# Tuning a minibinder against a Nocardia TIR domain

The target, a TIR domain-containing protein from Nocardia: MTKIFLSYRITDSAYAVREISKRMAERIGRDNVFRDDDSLELGSSYARRIRREVEQCDLLVAVIGPHWLDADEHGRRRLDDDRDWVRYEIRTAYERATPVIPVLLDDTELPAVAELPADIRTLGRSQYWRIRQRTMDSDIGDLIARLLPEPEPGTAPPAGHTQVNRADRGSTTATNNGGTQNISIGRDHRGRR

The starting binder, 63 residues long: ETYKEKAIKYLKTKLGLSDKEVEELFEFYYKKFSNLNFTEEDMYRYIYYFLIYIQEQKEEKKQ

This is the structural model for those sequences.
Amino acid sequence: MTKIFLSYRITDSAYAVREISKRMAERIGRDNVFRDDDSLELGSSYARRIRREVEQCDLLVAVIGPHWLDADEHGRRRLDDDRDWVRYEIRTAYERATPVIPVLLDDTELPAVAELPADIRTLGRSQYWRIRQRTMDSDIGDLIARLLPEPEPGTAPPAGHTQVNRADRGSTTATNNGGTQNISIGRDHRGRR
Amino acid sequence: ETYKEKAIKYLKTKLGLSDKEVEELFEFYYKKFSNLNFTEEDMYRYIYYFLIYIQEQKEEKKQ
């Protein structure tokens, strides 16, 4: 059973993370999607909680919007503080050999290696995925299909058929099997190889 | 050159691993990725860059 940790900055990507979390929870269950906006603990017990949740996860998804690297109100980048929670989450995943996947919002570029602190710099070398607001539902669907195992096929009850099934009538509703468009997953190549 | 080839080359030439040790390391990552729908090439790309990251951390600690 796949468990996901969603890492994000509230001021940067909270809406997108809510939508991503909802769609993931539909696929793998709410108990298997962790995001820290449900935690109000402070201090060292919060750090221990985050460590435990990262340790239990199969994948950390780092959602990166346009303000992910921004400075705080004092002109300092939060990412440069070794107590930054987003930095802690990603560093902990690397320490546990947990895969980390950046998900970039709209035109956000993958942070360059030189822009990242040493303990998380390999994030700048990661394969990444993109979600655009205009096509968010299909982009999230494609992300989920790429990252998560397909669900176990449902058992359709025979009573769900439209008619007596002596004959295959082939009357078909238009089926959306082509939700896959070229959504630039892995095609954006700003980073080094 | 595929990421698998890059990872093998790095493991053998930079870290001195035997073929058996390389196979054991790849089996560890296959298990780590077993609950995910990644391709093998995606996994090997991750391994390759993670190996570089680990080595860079060791070198910085020695300084």

The site spans target helices, strands and loops, mixing hydrophobic residues such as L59, P99, I101 and L147 with charged ones such as D58, D119 and R125. Every structure and outcome here is a prediction, with no affinity experiment behind it.

Each mutant is built on the best binder so far, the baseline. Our first baseline has no reliable pose on the target.

## Y46->P

Q: Does Y46->P increase, decrease or preserve predicted binding?

A: It decreases it. Neither version docks convincingly, so contacts offer no explanation. Proline lacks a backbone NH and may disrupt the binder's third helix, where this residue sits.

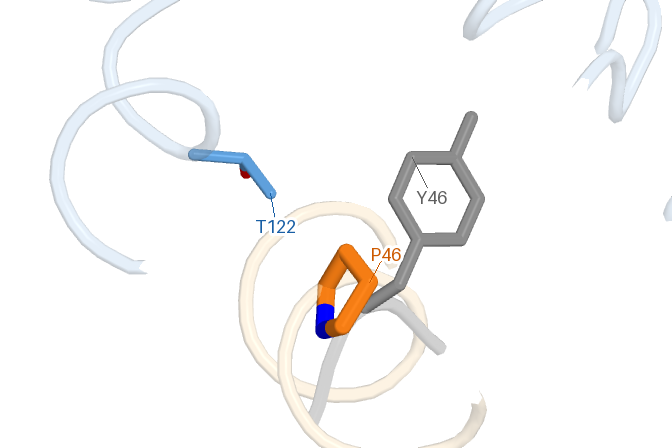
Y46->P near target T122, with the old side chain gray, the new one orange and target residues blue. Dashes in these pictures mark polar contacts in a single prediction; the text goes by what most predictions agree on, which may be fewer bonds.

## Y46->K

Q: What is the predicted binding consequence of Y46->K?

A: Decline. Lysine suits a helix, yet the pose stays uncertain. Both replacements remove an aromatic ring, which may be what matters here.

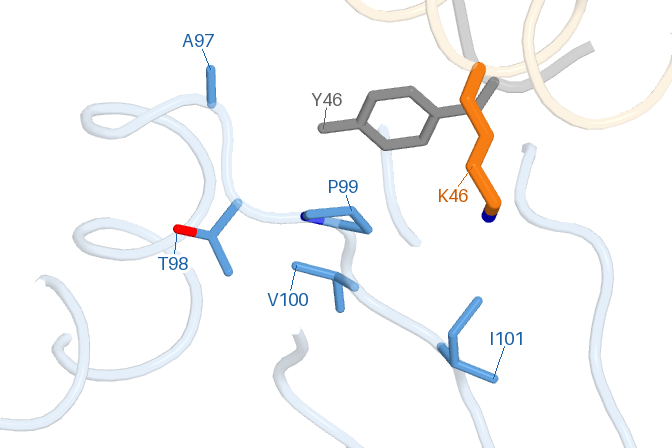
Y46->K beside target residues A97 to I101.

## L36->Y

Q: Is L36->Y a predicted help, a hindrance, or neither?

A: A hindrance. This puts a bulkier side chain in the loop before the binder's third helix. With no trustworthy pose for either version, the cause is unclear.

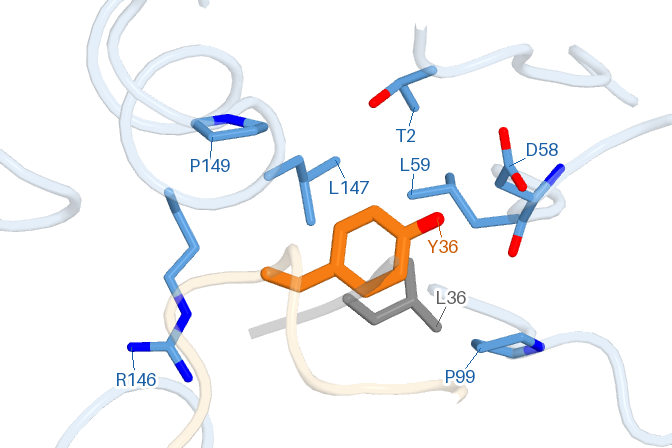
L36->Y with target D58, L59, P99 and L147.

## F50->Y

Q: Where does F50->Y land relative to the baseline in predicted binding?

A: Above it, becoming the new baseline. A credible pose now appears. From the third helix, binder Y50 rests against target Y94 and A97 and hydrogen-bonds to the Y94 backbone. Phenylalanine lacks the hydroxyl for that bond, so this small addition plausibly anchors the binder.

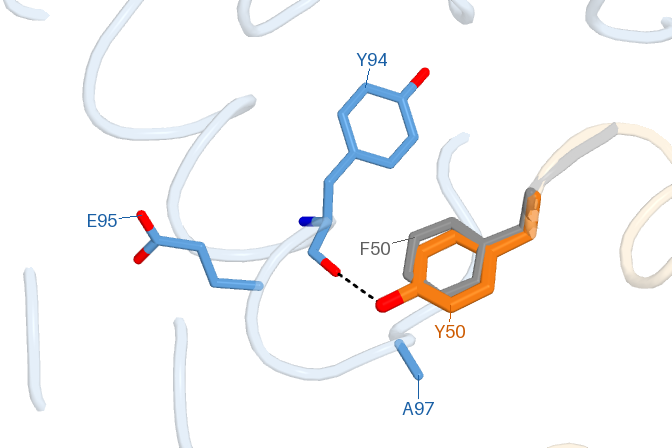
F50->Y with target Y94, E95 and A97.

## E40->D

Q: What does E40->D do to predicted affinity?

A: Lowers it. Binder E40, early in the third helix, has no lasting target contact, yet the mutant loses its reliable pose. Aspartate's weaker preference for helices could be responsible.

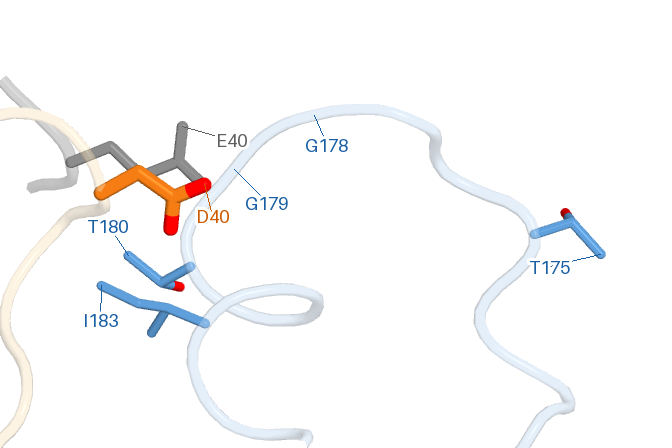
E40->D near target T175, T180 and I183.

## K58->R

Q: Is predicted binding increased, decreased or unchanged by K58->R?

A: Decreased. The charge stays positive at this spot late in the binder's third helix, and neither side chain holds on to the target. The pose moves, but the contacts do not explain the loss.

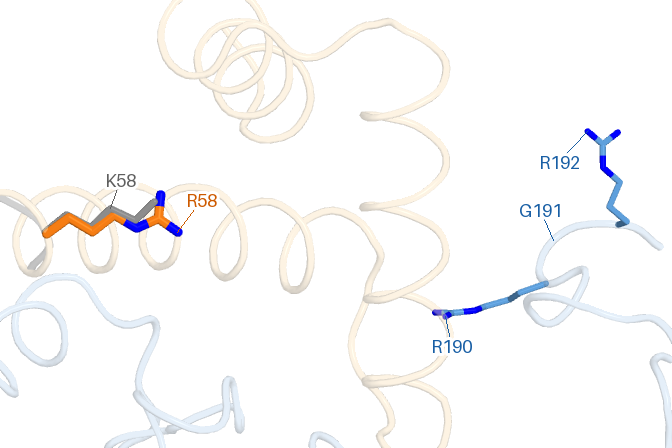
K58->R near target R190, G191 and R192.

## N37->H

Q: Which word sums up the modelled effect of N37->H on binding?

A: Decline. In the binder's loop, N37 hydrogen-bonds to the target's A145 backbone, pairs backbone to backbone with L147, and nestles against L147 and L148. With histidine, no dependable pose remains. Its ring probably cannot reproduce the fit of the small amide.

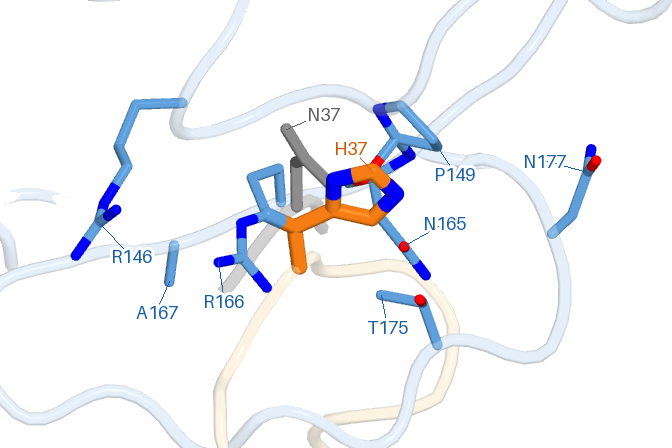
N37->H with target R146 and P149 among the surrounding residues.

## Y30->F

Q: What is the computed verdict on Y30->F: help, hindrance, or neither?

A: Neither, really, so we keep tyrosine. The pose shifts, but neither ring consistently reaches the target from the binder's second helix. This hydroxyl appears dispensable.

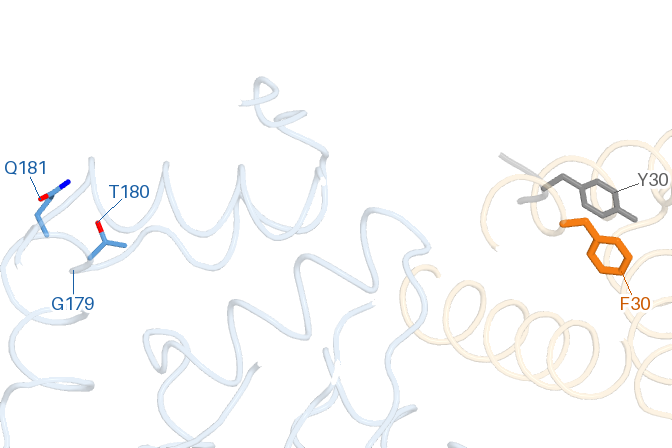
Y30->F near target G179, T180 and Q181.

## K58->N

Q: Where does predicted binding for K58->N fall against the baseline?

A: Below it. Binder K58 has no stable target partner, yet asparagine leaves the pose uncertain. Since arginine also fares worse, neither charge nor helix preference alone accounts for lysine's advantage.

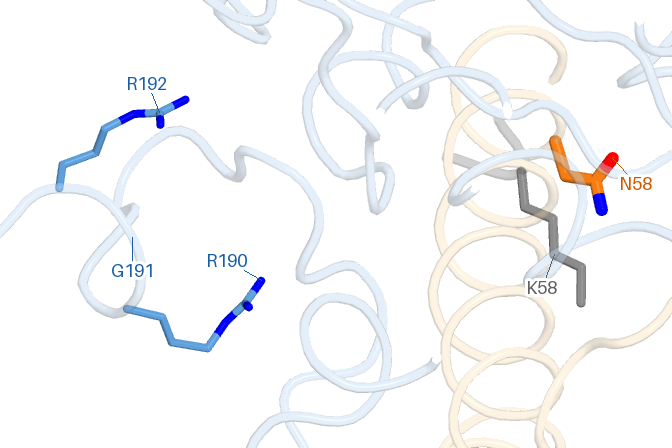
K58->N near target R190, G191 and R192.

## R45->K

Q: How does R45->K affect expected affinity?

A: It lowers it. From the third helix, binder R45 hydrogen-bonds to the target's R125 backbone and leans on Q127. In a shifted pose, lysine keeps the Q127 contact but drops the bond. Arginine's longer reach and broad guanidinium group seem to matter beyond its charge.

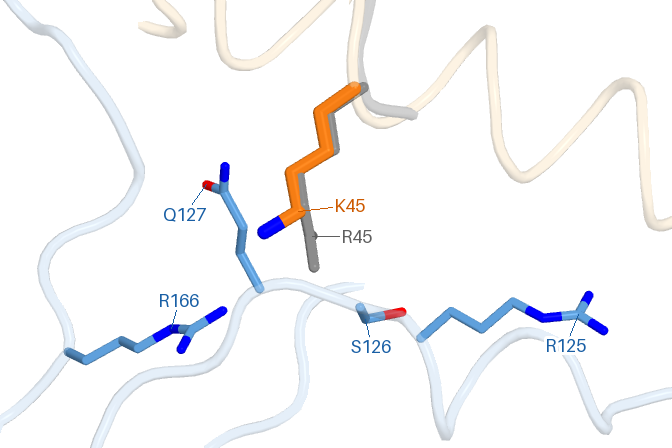
R45->K with target R125, S126 and Q127.

## Y50->Q

Q: Does predicted binding rise, fall or hold with Y50->Q?

A: It rises sharply, giving a new baseline. Binder Q50 keeps the hydrogen bond to the target's Y94 backbone while giving up the ring's packing against Y94 and A97. The binder repositions, and its L36 now meets target D58.

Taken together, phenylalanine, tyrosine and glutamine suggest that this position needs a hydrogen-bond donor, and that a slimmer one lets the binder settle better.

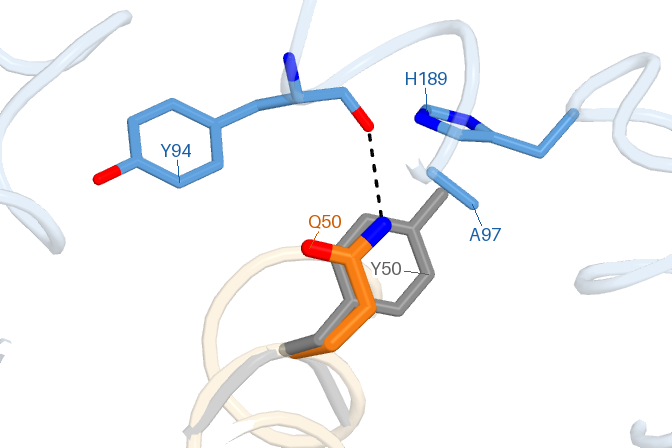
Y50->Q with target Y94, A97 and H189.

## F38->Y

Q: What change in binding is predicted for F38->Y?

A: None, and phenylalanine stays. Despite a pose shift, either ring reaches from the binder's loop to target I101 and L147. These hydrophobic side chains offer a hydroxyl no obvious benefit.

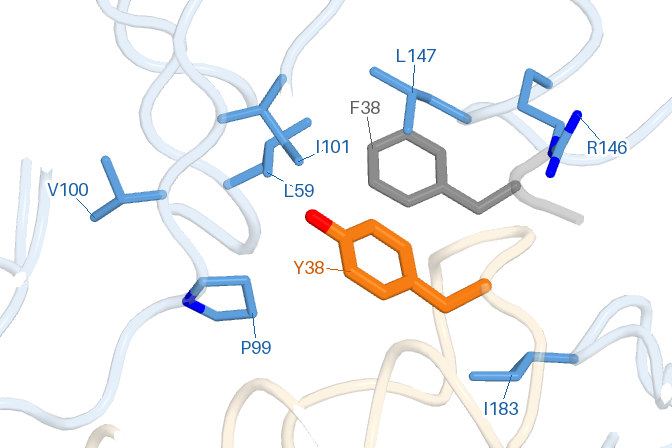
F38->Y with target L59, P99, I101 and L147.

## L36->M, Y46->K and Y49->F

Q: Are L36->M, Y46->K and Y49->F together predicted to help, hinder, or do neither?

A: They hinder, badly. In the binder's loop, M36 keeps target D58 and L59 but trades P99 for T2. In the third helix, K46 still touches target P99 but loses tyrosine's hydrogen bond to the T98 backbone. Binder F49 lies against target R125 as Y49 does.

As the pose moves, binder F38 gains target P99 and binder Q50 gains A97. However, binder F28 leaves A97, and binder Y53 loses its bond to the target's D119 backbone. Y46->K is a reasonable suspect given its earlier showing, but this mutant cannot apportion blame.

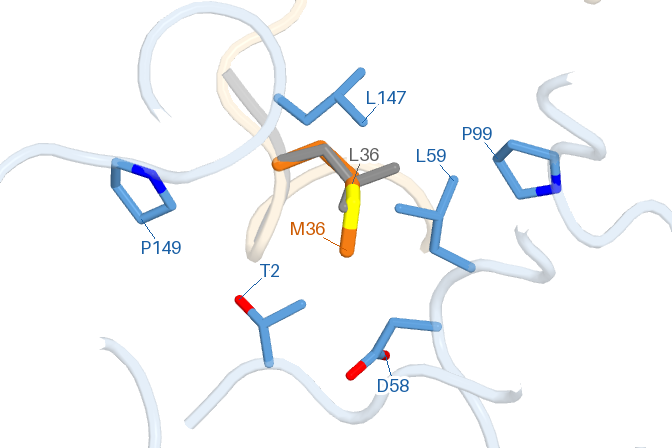
L36->M with target T2, D58, L59 and P99.

## N35->K

Q: Does N35->K land above, below or on par with the baseline in modelled binding?

A: Above it, and we carry it forward. Both versions of this binder loop residue touch target T2 and bond to it through their own backbone. Lysine gives up asparagine's hydrogen bond and packing with target D58.

In the adjusted pose, binder Y46 gains target Y94, binder L36 leaves D58, and binder D42 loses its salt bridge with target R146. A positive charge near D58 might help, but no salt bridge appears there, so the contacts leave the gain largely unexplained.

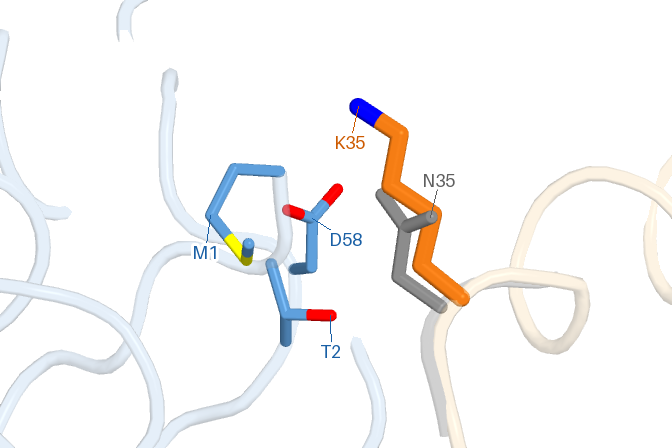
N35->K with target M1, T2 and D58.

## K61->A

Q: What does K61->A do to computed affinity?

A: Nothing meaningful, so the baseline stands. The pose shifts, but neither residue engages the target from the end of the binder's third helix.

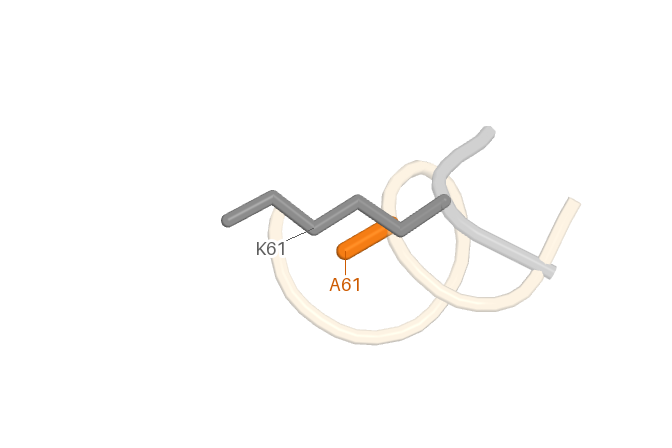
K61->A, with no target residue close enough to draw.

## D42->Q, L51->N and Y53->W

Q: Do D42->Q, L51->N and Y53->W together increase, decrease or preserve predicted binding?

A: They increase it, and all three join the baseline. All lie in the binder's third helix. Q42 rests against target Q127, where D42 makes a hydrogen bond. Position 51 has no persistent target contact either way.

Binder W53 retains tyrosine's packing on target Y94, D119 and T122 and its bond to the D119 backbone, and also reaches E95. The pose shifts, and binder E60 loses its salt bridge with target R121. The broader indole is an appealing explanation, but none of these mutations is tested alone.

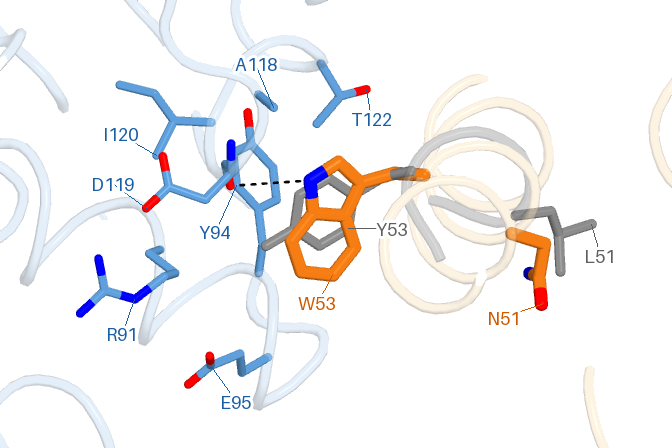
Y53->W and L51->N with target Y94, E95, D119 and T122.

## F38->I

Q: What verdict describes the expected binding consequence of F38->I?

A: None, so we retain F38. In a shifted pose, isoleucine in the binder's loop holds target L147 but no longer reaches I101. A smaller hydrophobic side chain appears sufficient.

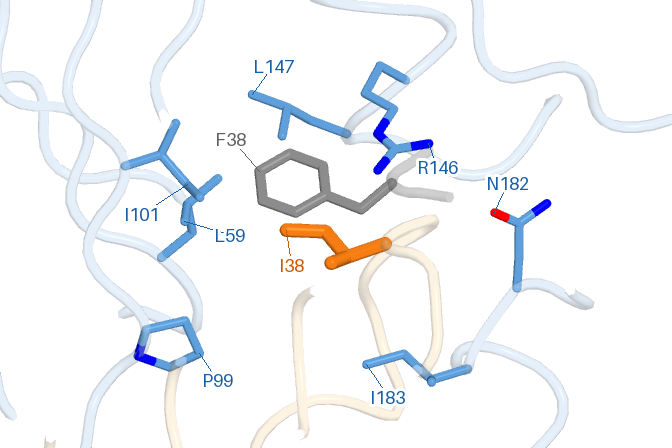
F38->I with target P99, I101 and L147.

## The final binder

The best design carries N35->K, D42->Q, F50->Q, L51->N and Y53->W. Its modelled interface is reliable, and its predicted binding far exceeds that of the start.

Its sequence: ETYKEKAIKYLKTKLGLSDKEVEELFEFYYKKFSKLNFTEEQMYRYIYYQNIWIQEQKEEKKQ

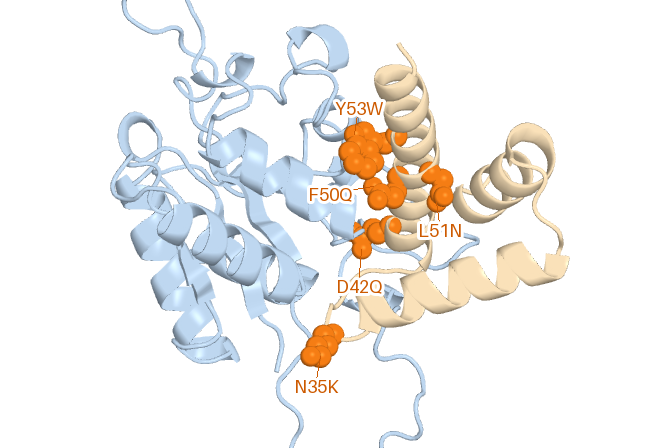
The final complex, with the target pale blue, the binder pale orange and side chains that differ from the start as orange spheres.

## What this target wants

The predictions favor side chains that hydrogen-bond to the target's backbone. Binder Q50 bonds to Y94, and this slim donor has the clearest support. Likewise, binder N37 reaches A145, R45 reaches R125, Y46 reaches T98, and W53 reaches D119, though tryptophan's advantage is seen only alongside other mutations.

Hydrophobic packing completes the fit. Binder L36 covers target L59 and P99, while position 38 meets L147 and tolerates phenylalanine, tyrosine or isoleucine. Lysine is preferred to asparagine at binder position 35, beside target T2 and D58.

The predictions argue against phenylalanine at binder position 50, histidine at 37, lysine at 45, proline or lysine at 46, and tyrosine at 36, though the proline and tyrosine are tried only before a reliable pose exists. They also favor keeping binder E40 and K58, where even conservative mutations cost predicted binding despite no lasting contact with the target.